Biochemist: The target is small ribosomal subunit protein uS7 from Bacteroides fragilis: MRKAKPKKRVILPDPVFNDQKVSKFVNHLMYDGKKNTSYEIFYAALETVKAKLPNEEKTALEIWKKALDNVTPQVEVKSRRVGGATFQVPTEIRPDRKESISMKNLILFARKRGGKSMADKLAAEIMDAFNEQGGAFKRKEDMHRMAEANRAFAHFRF

The starting minibinder is: NTIEEVEEKIETLKTFFEAFQKQLAILKEIKQELIDAGTEEEENEEDLEETKLNIDEQKALLKMIKYMIKLLKELKEEEEKHHH

Structural biologist: All structures and outcomes here are computed rather than measured, with each effect drawn from a comparison of predicted interfaces.

Biochemist: The binder's Asp47 forms a salt bridge with target Arg97. Does glycine in place of Asp47 improve binding?

Structural biologist: No, predicted binding is far worse. The binder can't be placed on the target with confidence. Glycine removes the charge and tends to destabilize helices, and either could be responsible.

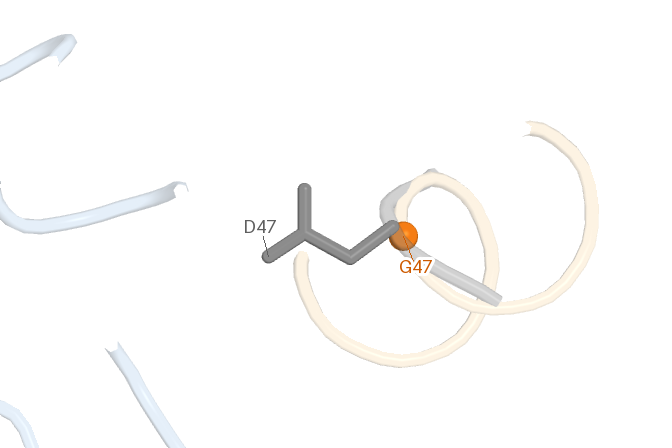
Glycine (orange) in place of Asp47 (gray), with the old binder overlaid on the new pose and no target residue (otherwise blue) near enough to draw. Throughout, dashed lines are the polar contacts of just the one model drawn; some don't hold up in repeat predictions, and the text doesn't count them.

Biochemist: Binder Phe20 rests on target Ala149, Asn150 and Phe153, and binder Ile26 on Asp142 and Met146. Binder Glu33 touches Leu108 and pairs with Lys112 and Arg139. Would tyrosine in place of Phe20, aspartate in place of Ile26 and isoleucine in place of Glu33 beat the starting design?

Structural biologist: Probably not; the variant is predicted to fall far short. No reliable arrangement emerges. Putting a charge beside target Asp142 and removing salt bridges both look costly, but this step can't separate the causes.

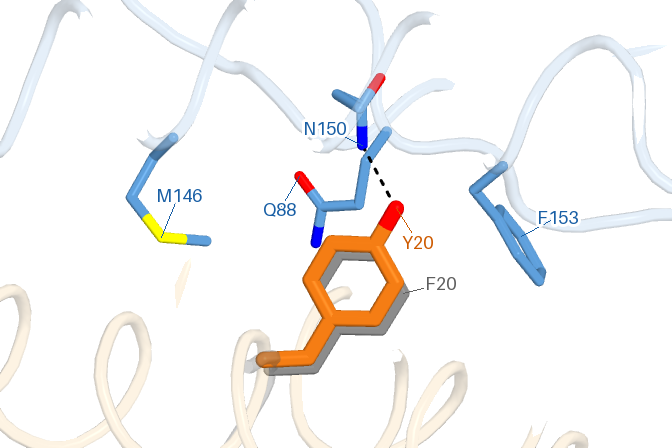
Tyrosine in place of Phe20, overlaid near target Gln88, Met146, Asn150 and Phe153.

Biochemist: Binder Ile30 lies against target Arg139. Does tyrosine in place of Ile30 weaken or strengthen the grip?

Structural biologist: It greatly weakens the predicted grip. Tyrosine still touches Arg139, but binder Glu29 and Glu33 lose their salt bridges to it, and Glu33 also loses target Lys112. The bulky ring probably disturbs this charged cluster.

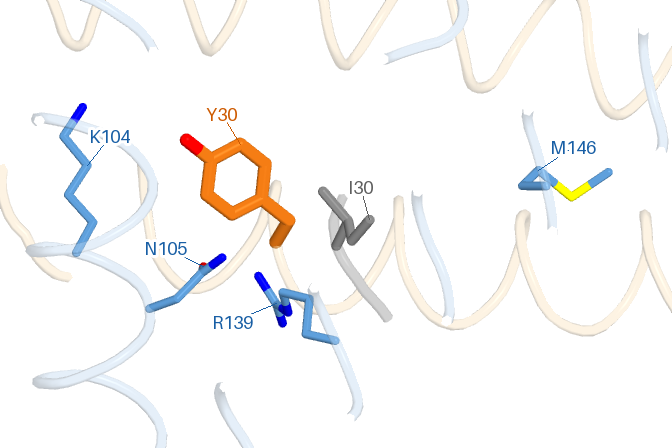
Tyrosine in place of Ile30, near target Lys104, Asn105, Arg139 and Met146.

Biochemist: Does aspartate in place of Glu33, the binder's contact with target Leu108, Lys112 and Arg139, make it bind better?

Structural biologist: Yes, predicted binding goes up, and this becomes the current lead. The shorter acid keeps the same partners. Far away, binder Met68 gains target Phe156 and Phe158, and binder Leu71 gains Phe158, while binder Met64 leaves Arg157. The binder may settle a little differently, though the local contacts don't explain the gain.

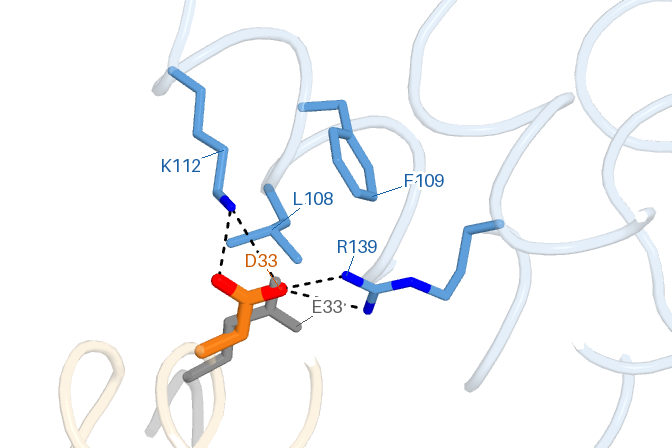
Aspartate in place of Glu33, near target Leu108, Phe109, Lys112 and Arg139.

Biochemist: Binder Phe20 meets target Ala149, Asn150 and Phe153, binder Glu42 has no steady partner, and binder Ile65 meets Phe153. Would tyrosine in place of Phe20, phenylalanine in place of Glu42 and leucine in place of Ile65 beat the current lead?

Structural biologist: Probably not; its computed binding is much poorer. Tyr20 hydrogen-bonds to Asn150 but loses Ala149, and Phe42 lies along target Lys3 through Pro6. Leu65 keeps Phe153, which binder Met64 loses. Disturbed packing around that ring is a plausible cause.

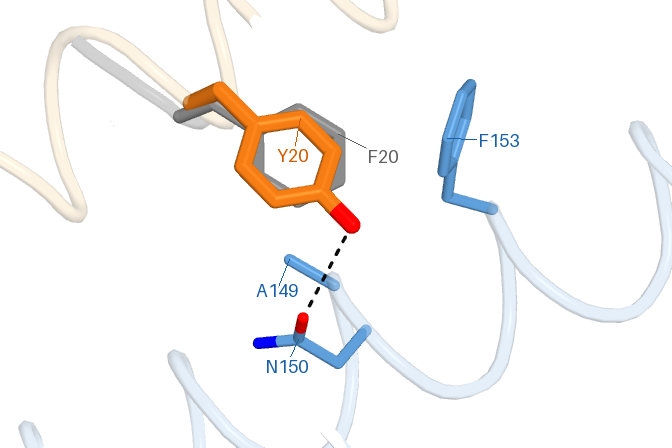
Tyrosine in place of Phe20, near target Ala149, Asn150 and Phe153.

Biochemist: Binder Leu27 touches target Met146. Does tyrosine in place of Leu27 loosen or tighten the hold?

Structural biologist: Neither; the predicted hold is essentially unchanged, so leucine stays. Tyrosine also touches Met146, suggesting there is room for a ring but little to gain from one.

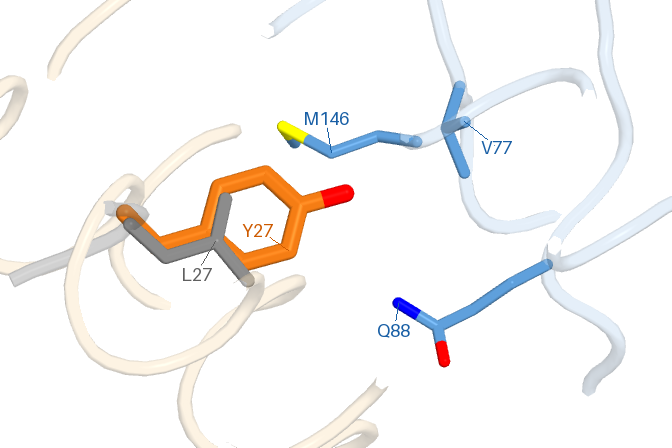
Tyrosine in place of Leu27, near target Val77, Gln88 and Met146.

Biochemist: Binder Glu29 grazes target Arg139. Binder Glu43 pairs with Arg97 and Lys104 and hydrogen-bonds to Ser100, while binder Asn54 bonds to Ser79 and the Val77 backbone. Do aspartate in place of Glu29, glutamine in place of Glu43 and histidine in place of Asn54 improve binding?

Structural biologist: No, the variant is predicted to bind worse. Asp29 still grazes Arg139, Gln43 keeps only Lys104, and His54 loses the hydrogen bonds. Binder Asp47 also switches from Arg97 to Lys104. The thinner polar network probably accounts for the drop.

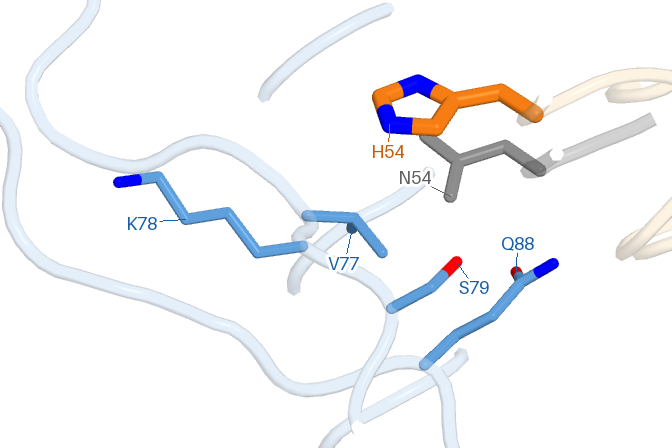
Histidine in place of Asn54, near target Val77, Lys78, Ser79 and Gln88.

Biochemist: Binder Met68 sits against target Phe156 and Phe158. If built, would a variant with isoleucine in place of Met68 outdo the current lead?

Structural biologist: Probably not; they come out even in the prediction, and methionine stays. Isoleucine keeps only Phe158, while binder Glu40 gains a salt bridge to target Arg2, so losses and gains may cancel.

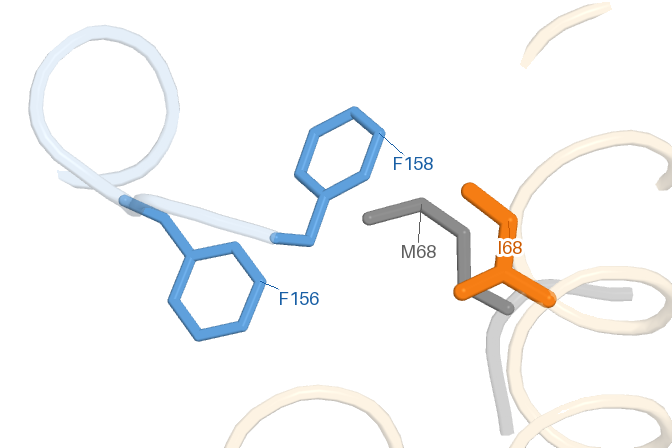
Isoleucine in place of Met68, near target Phe156 and Phe158.

Biochemist: Leu61, on the binder's second helix, touches target Phe153. Does lysine in place of Leu61 weaken or strengthen the grip?

Structural biologist: It strengthens the modelled grip and is carried forward. Lysine keeps Phe153 and adds hydrogen bonds to target Gln88 and Asn150. Its carbon chain apparently does leucine's job while its amino group reaches polar neighbours.

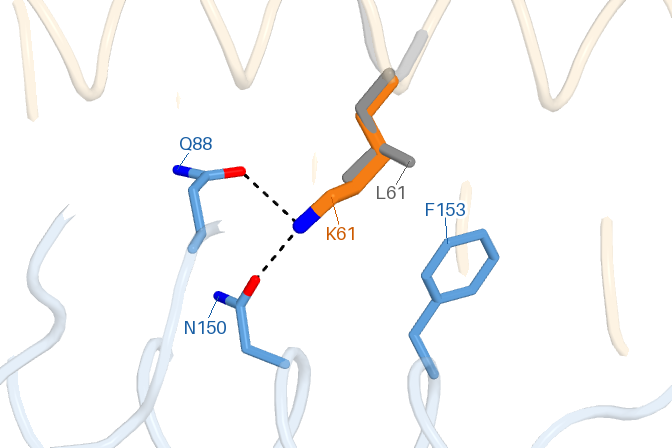
Lysine in place of Leu61, near target Gln88, Asn150 and Phe153.

Biochemist: Binder Phe16 nestles against target Ala152, Phe153 and Phe156. Binder Asn44 hydrogen-bonds to Lys104, and binder Glu50 touches Lys78 and bonds to the Ser79 backbone. Do isoleucine in place of Phe16 and tryptophan in place of both Asn44 and Glu50 help binding?

Structural biologist: No, predicted binding falls sharply, leaving no trustworthy placement to inspect. Losing the aromatic ring could be to blame, as could crowding polar sites with tryptophans.

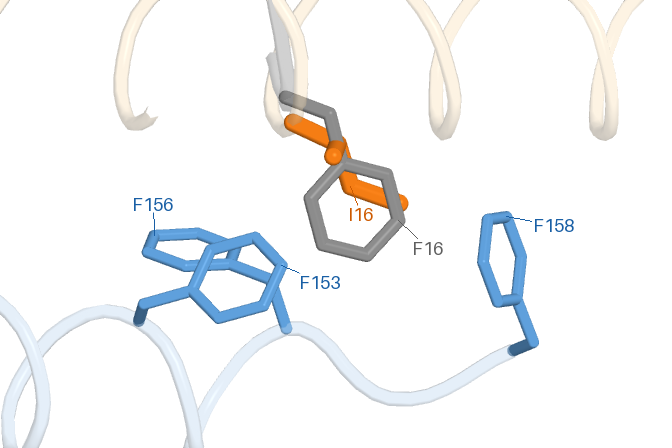
Isoleucine in place of Phe16, overlaid near target Phe153, Phe156 and Phe158.

Biochemist: Binder Ile65 also contacts target Phe153. Would phenylalanine in place of Ile65 beat the current lead?

Structural biologist: Probably not; it is expected to trail far behind. The complex is too uncertain to read contacts from, but the larger ring may not fit among the side chains around Phe153.

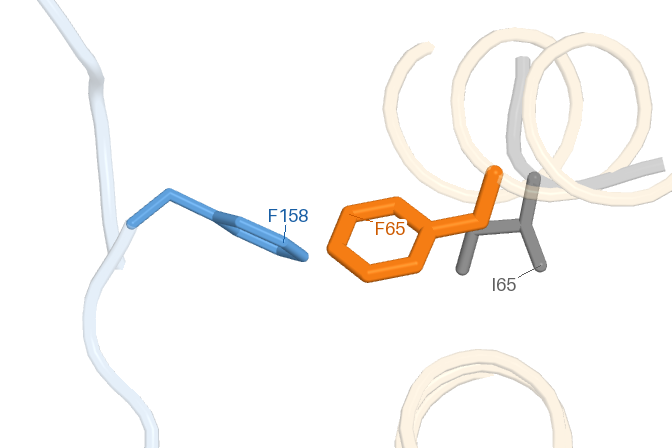
Phenylalanine in place of Ile65, overlaid near target Phe158.

Biochemist: Binder Lys9 touches target Phe156, binder Asn54 bonds to Val77, Ser79 and Gln88, and binder Lys61 engages Gln88, Asn150 and Phe153. Do leucine in place of Lys9, alanine in place of Asn54 and leucine in place of Lys61 improve binding?

Structural biologist: No, predicted binding is slightly worse. Leu9 keeps Phe156 and Leu61 keeps Phe153, but the hydrogen bonds from positions 54 and 61 disappear. Retained packing and a new bond from binder Gln23 to target Asn150 may soften the loss.

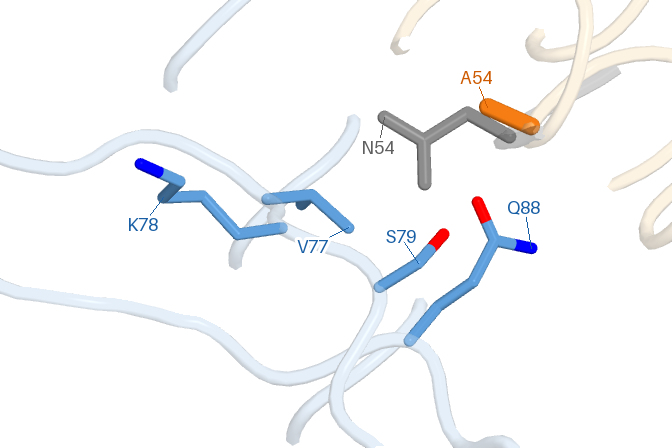
Alanine in place of Asn54, near target Val77, Lys78, Ser79 and Gln88.

Biochemist: Binder Glu50 contacts target Lys78 and Ser79, binder Met64 touches Phe153, and binder Leu72 touches Phe158. What do aspartate in place of Glu50, valine in place of Met64 and tryptophan in place of Leu72 do to the grip?

Structural biologist: The computed grip hardly changes, so none is kept. Asp50 only brushes Lys78, Val64 has no steady partner, and Trp72 keeps Phe158. New contacts, including a salt bridge from binder Glu45 to target Arg2, may compensate.

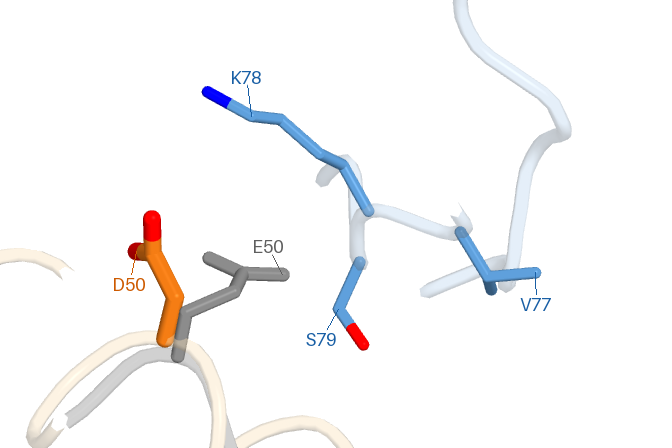
Aspartate in place of Glu50, near target Val77, Lys78 and Ser79.

Biochemist: Binder Phe20 covers target Ala149, Asn150 and Phe153. Binder Gln23 touches Met146 and bonds to the Arg145 backbone, and binder Ile30 meets Arg139. Do tyrosine in place of Phe20, aspartate in place of Gln23 and glutamine in place of Ile30 raise affinity?

Structural biologist: No, predicted affinity is far lower. Tyr20 bonds to the Ala149 backbone, Asp23 pairs with Arg145, and Gln30 keeps Arg139, but binder Lys61 loses Phe153. Every variant with Tyr20 fares badly, hinting that its hydroxyl fits poorly, though no step isolates it.

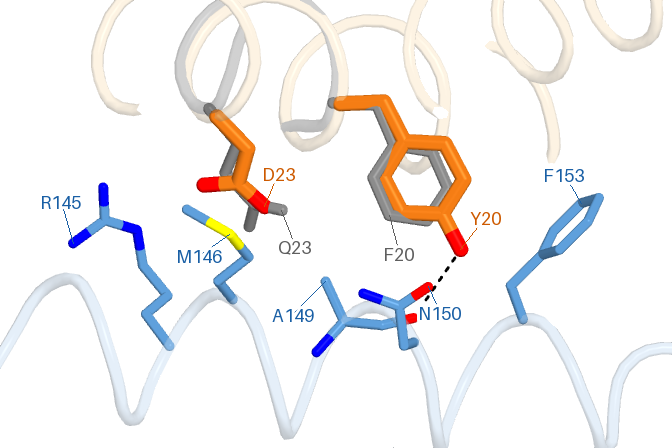
Tyrosine in place of Phe20 and aspartate in place of Gln23, near target Arg145, Met146, Ala149 and Phe153.

Biochemist: Binder Gln23 contacts target Arg145 and Met146, binder Asp33 meets Leu108, Lys112 and Arg139, and binder Leu72 touches Phe158. Would tryptophan in place of Gln23, with tyrosine in place of both Asp33 and Leu72, beat the current lead?

Structural biologist: Probably not; it falls short in the prediction. Trp23 lies on target Asp142, Met143 and Met146, and Tyr72 on Phe156 and Phe158. Tyr33 touches target Lys104 and Leu108 but forms no salt bridges, a loss that may outweigh the added packing.

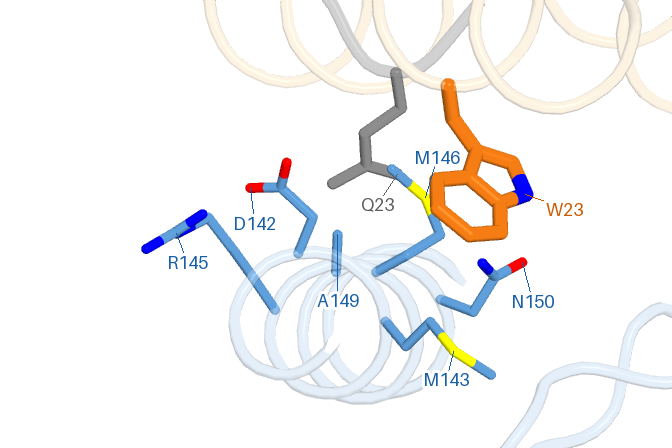
Tryptophan in place of Gln23, near target Asp142, Met143, Arg145 and Met146.

Biochemist: Binder Gln23 meets target Arg145 and Met146, binder Ile30 meets Arg139, and binder Gln58 hydrogen-bonds to Gln88. Do phenylalanine in place of Gln23, methionine in place of Ile30 and threonine in place of Gln58 loosen or tighten the hold?

Structural biologist: They tighten the predicted hold slightly, and all join the current lead. Phe23 spreads over target Arg145, Met146 and Ala149, while Met30 and Thr58 keep their partners. Broader nonpolar contact may help, but no single substitution can take the credit.

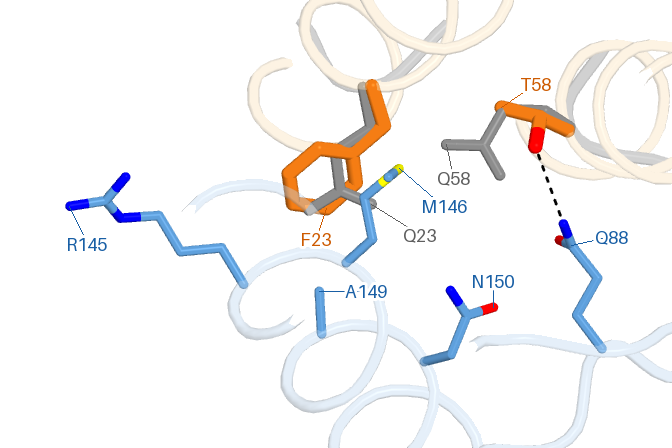
Phenylalanine in place of Gln23 and threonine in place of Gln58, near target Gln88, Arg145, Met146 and Ala149.

Biochemist: Binder Asp33 touches target Leu108 and pairs with Lys112 and Arg139. Does glutamate in place of Asp33 improve binding now?

Structural biologist: No, predicted binding stays about the same, so aspartate remains. Glutamate makes the same salt bridges. Aspartate's earlier advantage seems to depend on the surrounding sequence, and the charge probably matters more than the length.

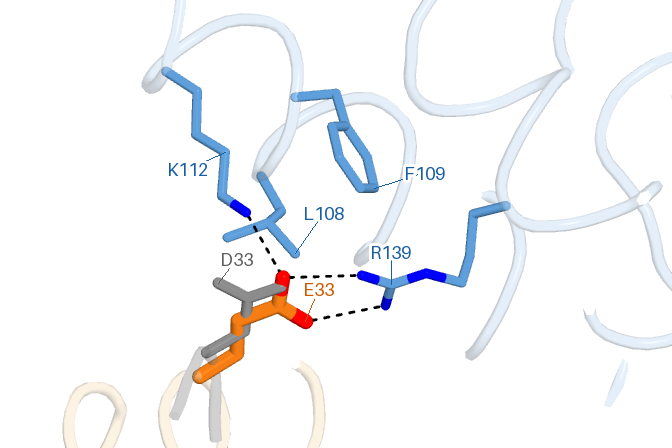
Glutamate in place of Asp33, near target Leu108, Phe109, Lys112 and Arg139.

Biochemist: Which design ranks highest overall?

Structural biologist: The one carrying Phe23, Met30, Asp33, Thr58 and Lys61, which is predicted to bind far better than the start: NTIEEVEEKIETLKTFFEAFQKFLAILKEMKQDLIDAGTEEEENEEDLEETKLNIDETKAKLKMIKYMIKLLKELKEEEEKHHH

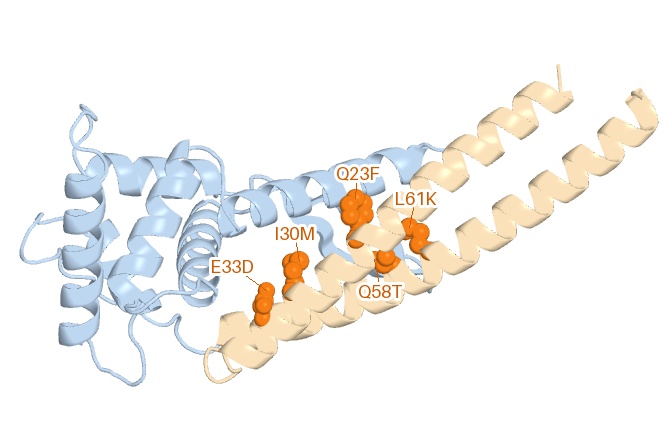
The final complex, with the target pale blue, the binder pale orange and side chains that differ from the start as orange spheres.

Biochemist: What does this target want from a binder?

Structural biologist: The predictions favor a closely fitted nonpolar face. Binder Phe16, Phe20 and Ile65 surround target Phe153, binder Met68, Leu71 and Leu72 cover Phe158, and binder Phe23 and Leu27 rest on Met146. They also favor acids at binder position 33, facing target Lys112 and Arg139, and at 43 and 47, facing the Arg97 and Lys104 patch. Hydrogen bonds complete the interface, with binder Asn54 holding the target strand at Val77 and Ser79, and binder Lys61 linking Gln88 and Asn150.

Binder positions 27 and 68 appear to tolerate some change. The predictions argue against glycine at 47 and aromatic bulk at 30 or 65. Less certainly, because these came with other substitutions, they also disfavor tyrosine at 20, losing the ring at 16, and removing the charge at 33 or 43.